# A nanobody against an Actinomycetota peptidase S26 domain

The site on this peptidase S26 domain-containing protein from Actinomycetota poses a mixed chemical problem. Its strands and loops set arginines, which need water or polar partners, beside aliphatic and aromatic side chains that favor burial, and a binder has to accommodate both.

Target sequence: MASRAVGPRLEWVVRRLVVEGASMAPTYPPGERLTALRPWRRVREGDVVVVRDPRDPERWLLKRCVARRARWIEVRGDNEAASTDSRDFGPLDVADVAYVVPRPRPAPVAGPAALHGG

Starting nanobody: QVQLQESGGGLVQAGGSLRLSCKASGISFRANLNTWYRQAPGKERELVALILEDGSTYTVDSVKGRFTISRDNVQNTVYLEMNNLKPEDTAVYYCNAIDLERDEEYWGQGTQVTVSS

Here is the predicted structure of the unmutated complex.
Amino acid sequence: MASRAVGPRLEWVVRRLVVEGASMAPTYPPGERLTALRPWRRVREGDVVVVRDPRDPERWLLKRCVARRARWIEVRGDNEAASTDSRDFGPLDVADVAYVVPRPRPAPVAGPAALHGG
Amino acid sequence: QVQLQESGGGLVQAGGSLRLSCKASGISFRANLNTWYRQAPGKERELVALILEDGSTYTVDSVKGRFTISRDNVQNTVYLEMNNLKPEDTAVYYCNAIDLERDEEYWGQGTQVTVSS
């Protein structure tokens, strides 16, 4: 994979994405479109981030930062049953966060009907 | 009907200054990501600067210190202050807005900036 050359190529700053998979449902269901940016501030708890899958670098993941200790973050999908995340591959280096969603939707509030599945 | 209208472009001598404006109708910029892009003849469109809902800004290195993006939410207008202009800054400048709630993107028609040496 040719990296982008060093320099000010700026379409990298703003990325428009289509969600694949169910790990962030219902917050970001499959097919949902969203906008993400190169990190412009410190990544913090509650942020929704785009990272490469540490187990398959060809694959991108959309996850929520649920904890940060110094340079390390823990990420989880909002859909616990459908998410492969830090519970599976451990914490990630914040420097490996490729994009951050600038106006993240809040994680869903758990309710009895939502937990009962179908 | 959403429309973005750029203004403030024109011909200027190297070392000069221009202020571009982008006024929206049919949409409020309040919950938007606003970006200025430019496209020189024969080149790909490139990002110049952006401003986020919270007022945070990003400016590319080639214009950092010379260009400043700002937004007036009362006037529903985004600005690009361009100082110490160089012939390399010659391009059509485009205003872009992304409504981050609806993930809808809007473009202006562009305004020409020509910097003569």

Residues are numbered sequentially along each chain, without an antibody scheme. All structures and binding changes here are computed, and none has been checked by measurement.

At the start, the binder's Leu33, Leu47, Leu52 and Tyr58 cover a nonpolar stretch comprising the target's Leu10, Val13, Val14, Leu37 and Trp40. The binder's Glu53 and Glu101 pair with target Arg103, and its Asp103 with target Arg16. Each design is made from, and compared with, the best so far, which I call the working design.

1. In the I98Y variant, the binder's predicted hold on the target is weaker. Ile98, in CDR3, only grazes the target's Val14, Arg16 and Thr35. With tyrosine the binder cannot be placed reliably, so crowding by the ring is only a guess.

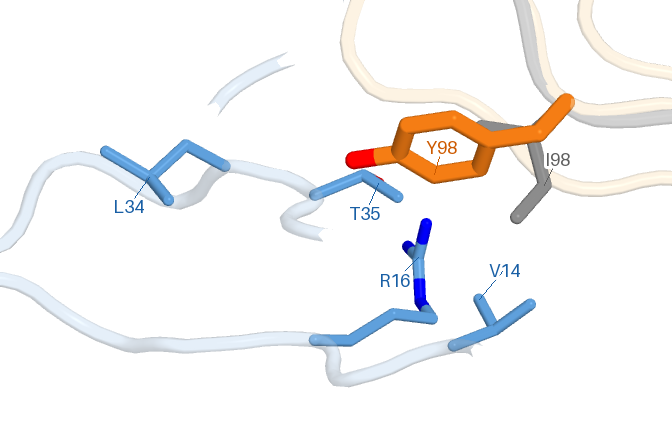
I98Y laid onto the earlier pose near target Val14, Arg16, Leu34 and Thr35, with the old side chain gray, the new one orange and target residues blue. Here and below, any dashes link polar atoms that lie close in one sampled model; a bond that most other predictions lack is treated as absent in the text.

2. Swapping in I98V is expected to leave the nanobody a weaker binder. Valine keeps isoleucine's branching and is just one carbon shorter, yet the pose is again uncertain. The light contact at this position may matter more than it appears to.

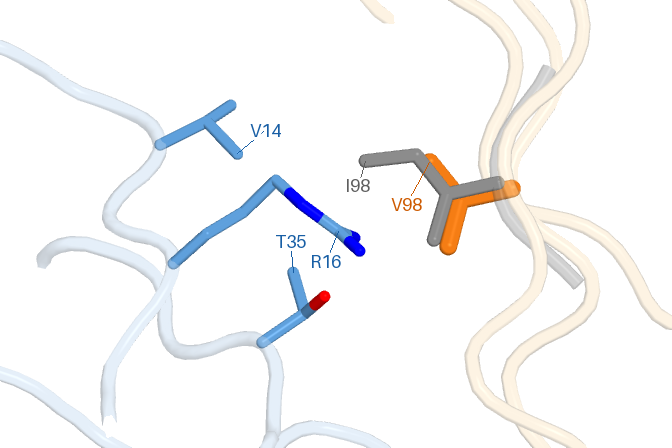
I98V beside target Val14, Arg16 and Thr35.

3. For I98N, the modelled effect is a looser hold. Asparagine is roughly similar in size but polar, and might be expected to suit the target's Arg16 or Thr35. No dependable pose emerges to show such bonding, and Ile98 stays.

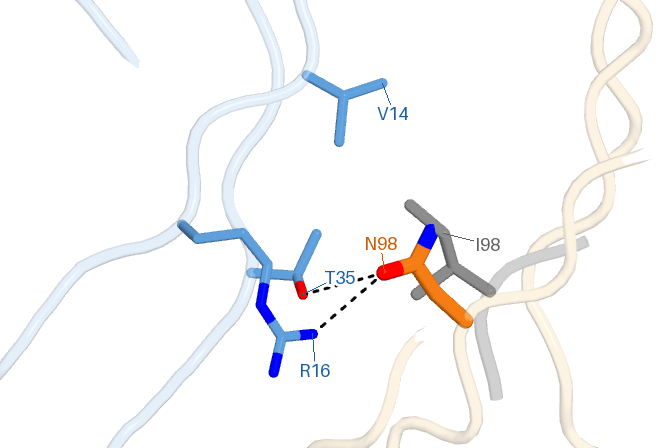
I98N beside target Val14, Arg16 and Thr35.

4. Adding D103Q to the binder is predicted to make binding tighter. In CDR3, Asp103 forms a salt bridge and a backbone hydrogen bond with target Arg16, hydrogen-bonds to Thr35, and lies against Arg33 and Leu34. Glutamine trades the salt bridge for a hydrogen bond, keeps the rest, and also reaches the backbone of Thr35. The binder's Ile98 now settles against Arg16. The likely advantage is a longer side chain whose amide can donate hydrogen bonds as well as accept them. This becomes the working design.

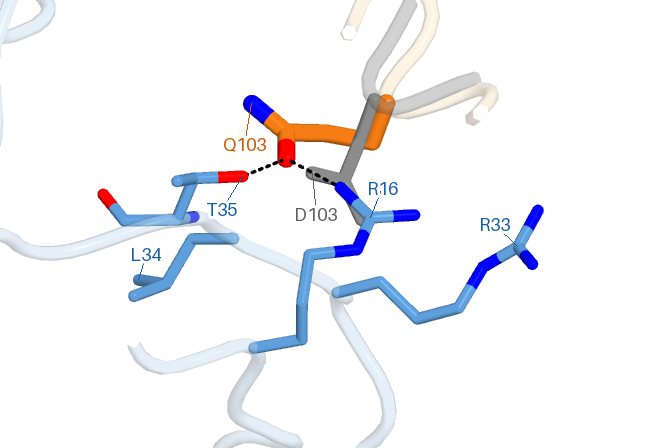
D103Q among target Arg16, Arg33, Leu34 and Thr35.

5. The I98A substitution sharply reduces predicted affinity for the target. Alanine removes most of the side chain that now rests against target Arg16, and the binder has no well-defined placement. Lost nonpolar support is a plausible cause.

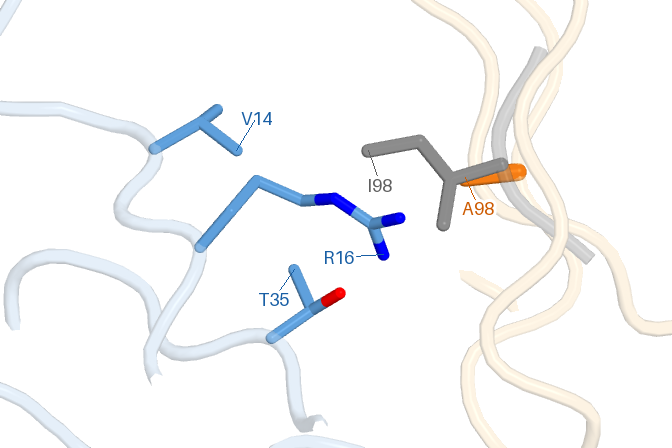
I98A laid onto the earlier pose, with target Val14, Arg16 and Thr35.

6. In the E101N variant, the computed hold is weaker. Glu101, in CDR3, lies along target Arg103 and forms a salt bridge with it, whereas the shorter, neutral asparagine manages only hydrogen bonding. This arginine seems to reward glutamate's charge, its reach, or both.

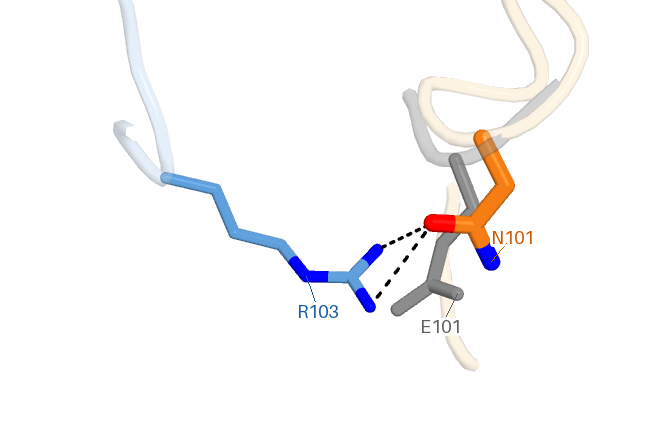
E101N facing target Arg103.

7. Swapping in L52Q+R102T is predicted to make the nanobody a stronger binder. In CDR2, Gln52 lies against the target's Leu37 and Trp40 much as leucine did. In CDR3, Arg102 had no lasting contact, while Thr102 brushes target Arg33. The binder's Leu33 also gains contact with Leu37. Removing a positive charge near an arginine-rich surface could help, but neither substitution is tested alone, so the credit cannot be divided. Both are carried forward.

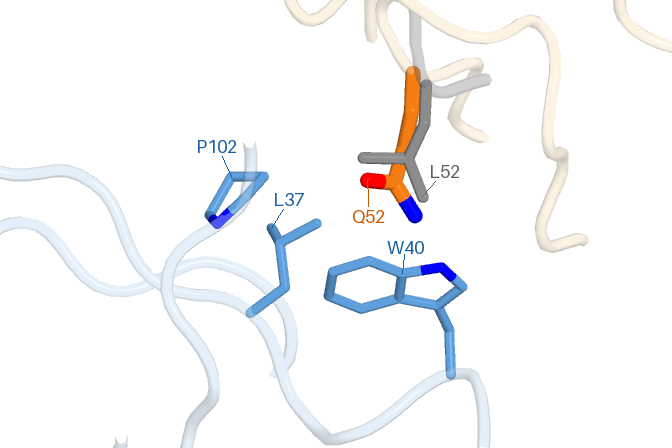
L52Q with target Leu37, Trp40 and Pro102.

8. With L33F+Y58F, the modelled hold is much looser. Leu33, in CDR1, sits against the target's Val14 and Leu37, and Tyr58, in CDR2, against Val13. One substitution adds bulk and the other removes a hydroxyl, but the pose is unresolved and this design cannot tell us which is responsible.

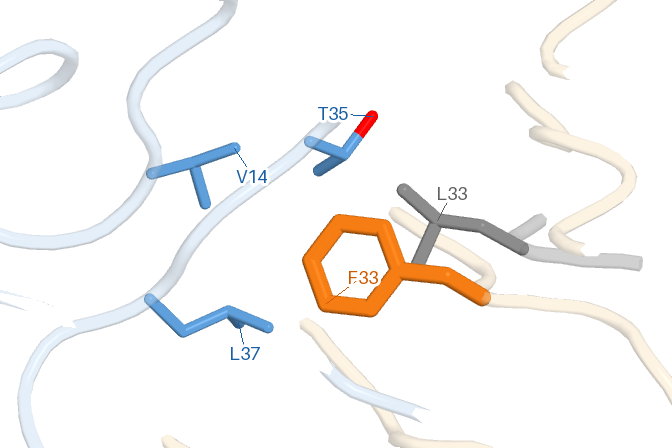
L33F near target Val14, Thr35 and Leu37.

9. Adding L50W should, by the prediction, make binding much tighter. Leu50, in CDR2, hardly reaches the target's Val13 and Val14, whereas tryptophan lies against Leu37 and Trp40. The broad indole probably fills space that leucine left open and buries more nonpolar surface. The binder's Glu53 loses its close packing with target Arg103 but keeps the salt bridge. Trp50 joins the working design.

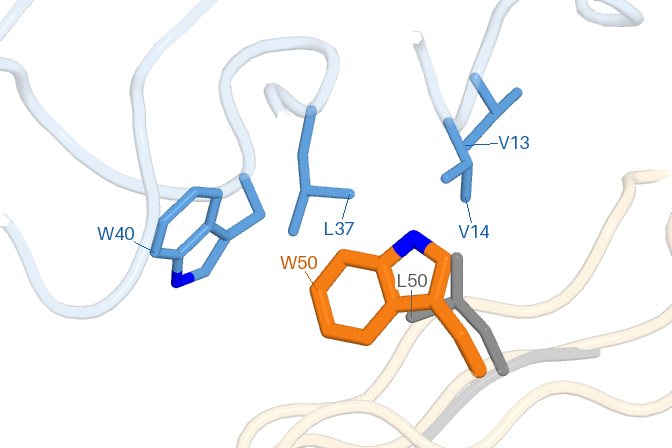
L50W among target Val13, Val14, Leu37 and Trp40.

10. The I98F substitution greatly reduces computed affinity. The ring leaves target Arg16 for Val14, Thr35 and Leu37, and the binder shifts. Its Leu33 meets target Trp40, and its Tyr37 meets Trp12 and hydrogen-bonds to the Val13 backbone. Meanwhile the binder's Leu33, Leu47 and Trp50 lose the target's Val14, Val13 and Leu37, respectively. The new contacts apparently cannot repay the disruption of the established fit.

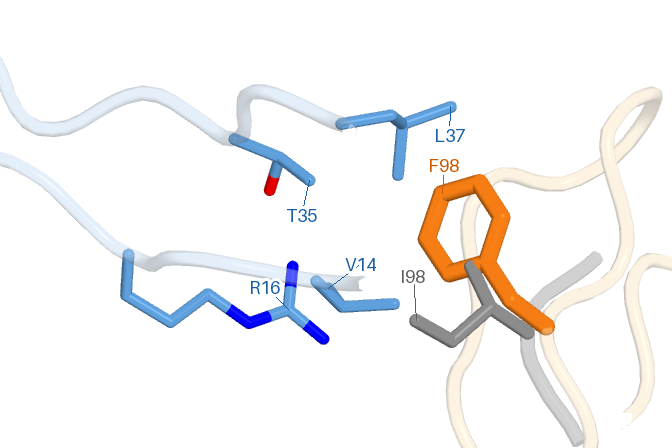
I98F with the old binder laid onto the new pose, near target Val14, Arg16, Thr35 and Leu37.

11. In the I98N variant of the current working design, the predicted hold is much weaker. Replacing the isoleucine that lies against target Arg16 again leaves the pose undetermined. The gains made elsewhere have not made a polar residue acceptable here.

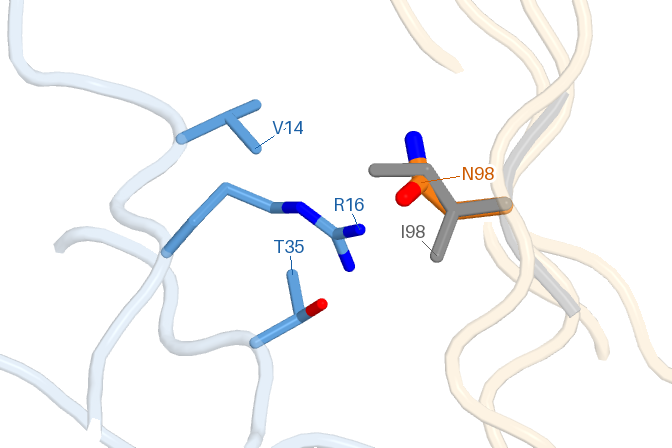
I98N laid onto the earlier pose, with target Val14, Arg16 and Thr35.

12. Swapping in Q103P is expected to leave a far weaker binder. Proline has neither a backbone NH nor a side-chain amide, so it could not reproduce the way Gln103 bonds to target Arg16 and Thr35. It may also distort CDR3, though no reliable pose is available to check this.

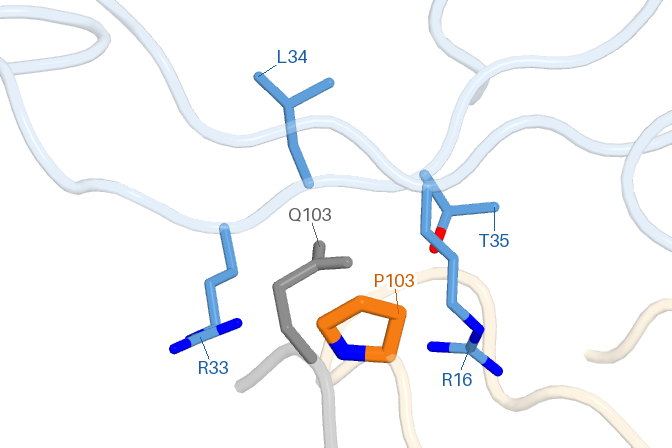
Q103P among target Arg16, Arg33, Leu34 and Thr35.

13. For S56F+I98W, the computed effect is a much looser hold. Ser56, in CDR2, only skims target Trp40, while Ile98 rests on Arg16. With both enlarged, the binder finds no convincing placement. Tryptophan is suspect given the other results at position 98, but the effect of Phe56 alone remains unknown.

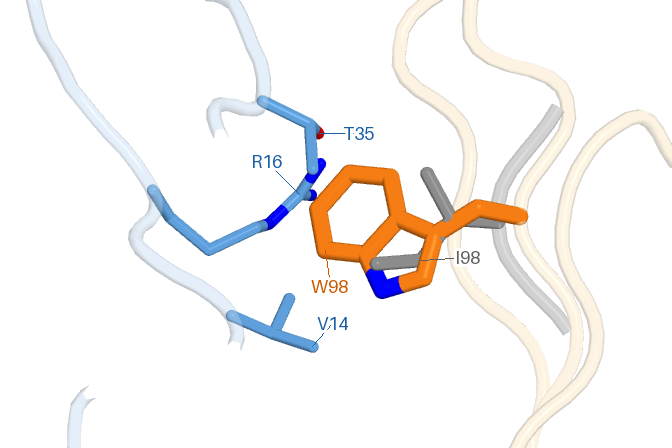
I98W laid onto the earlier pose, with target Val14, Arg16 and Thr35.

14. Adding N32E is predicted to make binding much weaker. Asn32, in CDR1, lies against target Arg103, so an acid looks like a natural partner. Instead the binder adopts a different pose, with Glu32 against target Trp40. The contacts do not explain the move, but a nearby arginine is no guarantee of a salt bridge.

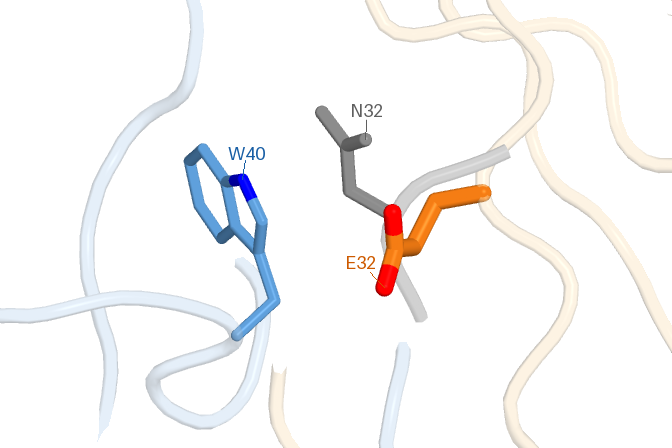
N32E with the old binder laid onto the new pose, beside target Trp40.

15. The L33F substitution, now alone, greatly reduces predicted affinity. Phenylalanine still touches the target's Val14 and Leu37, and the binder's Glu53 regains packing against Arg103, but its Leu100 loses target Thr35. The ring may push CDR3 slightly off the target strand, although these modest changes hardly account for so large a loss. L33F could also explain design 8, which leaves Y58F unjudged.

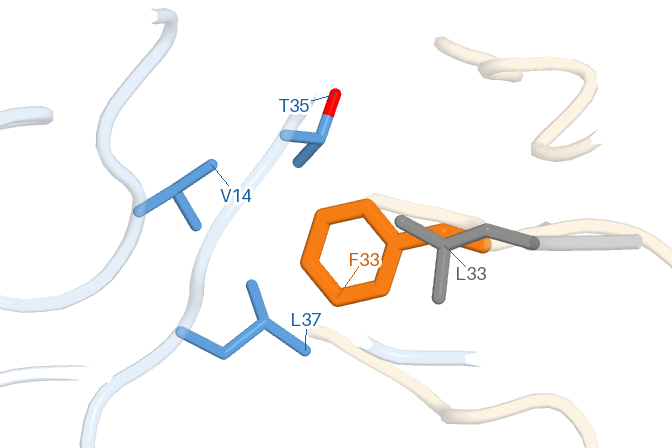
L33F beside target Val14, Thr35 and Leu37.

16. In the E53P variant, the modelled hold is far weaker. The salt bridge from CDR2 to target Arg103 disappears, and proline makes no lasting contact. The binder's Trp50 moves from target Trp40 toward Val13 and Val14, its Leu33 loses Val14, and its Ile98 loses Arg16. Such widespread change suggests that proline disturbs the loop as well as removing a charge.

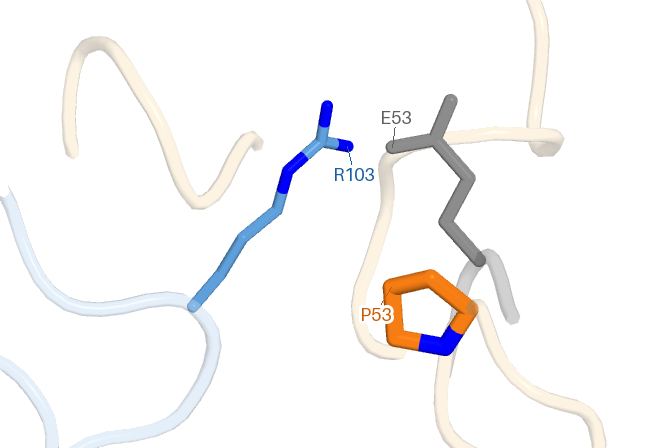
E53P near target Arg103.

17. Swapping in Q103D, which restores the starting residue, is expected to leave a weaker binder. The salt bridge to target Arg16 returns, and the hydrogen bond to the Thr35 backbone goes. This mirrors design 4 and supports the inference that the amide's bonding is worth more here than a negative charge.

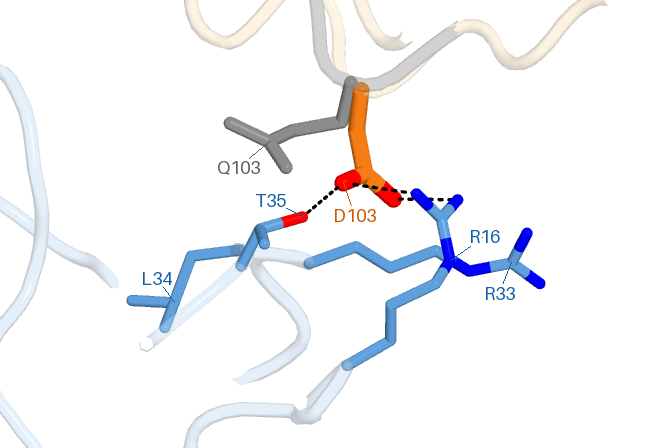
Q103D among target Arg16, Arg33, Leu34 and Thr35.

18. With Y58Q, the predicted hold is much looser. Tyr58 covers target Val13, whereas glutamine contacts Trp40. The binder's Trp50 makes the opposite exchange, leaving Trp40 for Val13, and its Glu53 lies closer against target Arg103. Tyrosine may therefore both shield Val13 and help keep Trp50 in position.

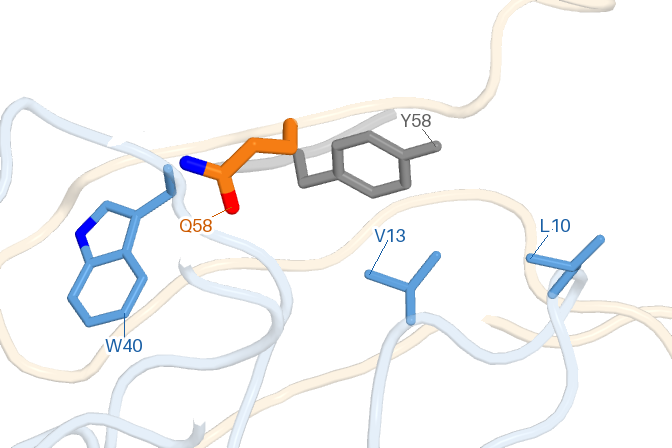
Y58Q with target Leu10, Val13 and Trp40.

The best design overall is design 9, which carries L50W+L52Q+R102T+D103Q. It is predicted to bind far better than the starting nanobody, and its interface is modelled with confidence.

Final nanobody: QVQLQESGGGLVQAGGSLRLSCKASGISFRANLNTWYRQAPGKERELVAWIQEDGSTYTVDSVKGRFTISRDNVQNTVYLEMNNLKPEDTAVYYCNAIDLETQEEYWGQGTQVTVSS

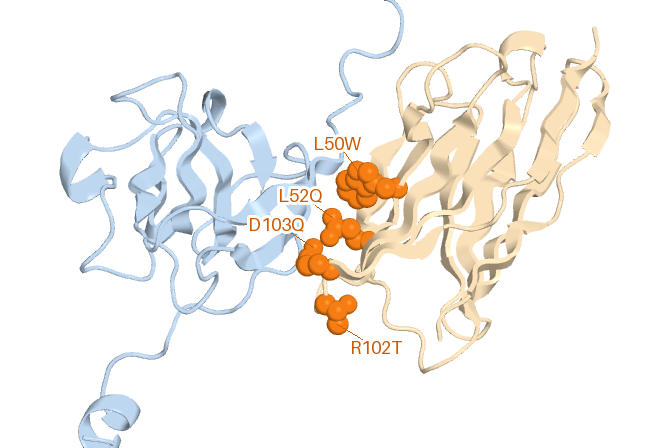
The whole final complex, with the target pale blue, the binder pale orange and side chains that differ from the start as orange spheres.

On the target's nonpolar patch, the predictions favor well-fitted cover: Trp50 against Leu37 and Trp40, Leu33 against Val14 and Leu37, and Tyr58, alongside framework Leu47, against Val13. Gln52 and Thr102 are favored as a pair.

The target's arginines call for different treatments. At Arg103, the predictions favor the binder's Glu53 and Glu101 as charged partners, with Asn32 and Leu100 packed alongside. The binder's Arg30 puts a like charge nearby, but changing it is untested. At Arg16, which already pairs with the binder's Glu105, they favor neutral Gln103 bonding to both Arg16 and Thr35. They also favor isoleucine at binder position 98, where every smaller, polar or aromatic replacement tried fares worse.

The computed results argue against proline at binder positions 53 and 103, phenylalanine at 33, glutamine at 58, asparagine at 101, and acids at 32 or 103. Added bulk is favored at position 50, where it appears to fill open space, and disfavored where it seems to displace contacts that already fit.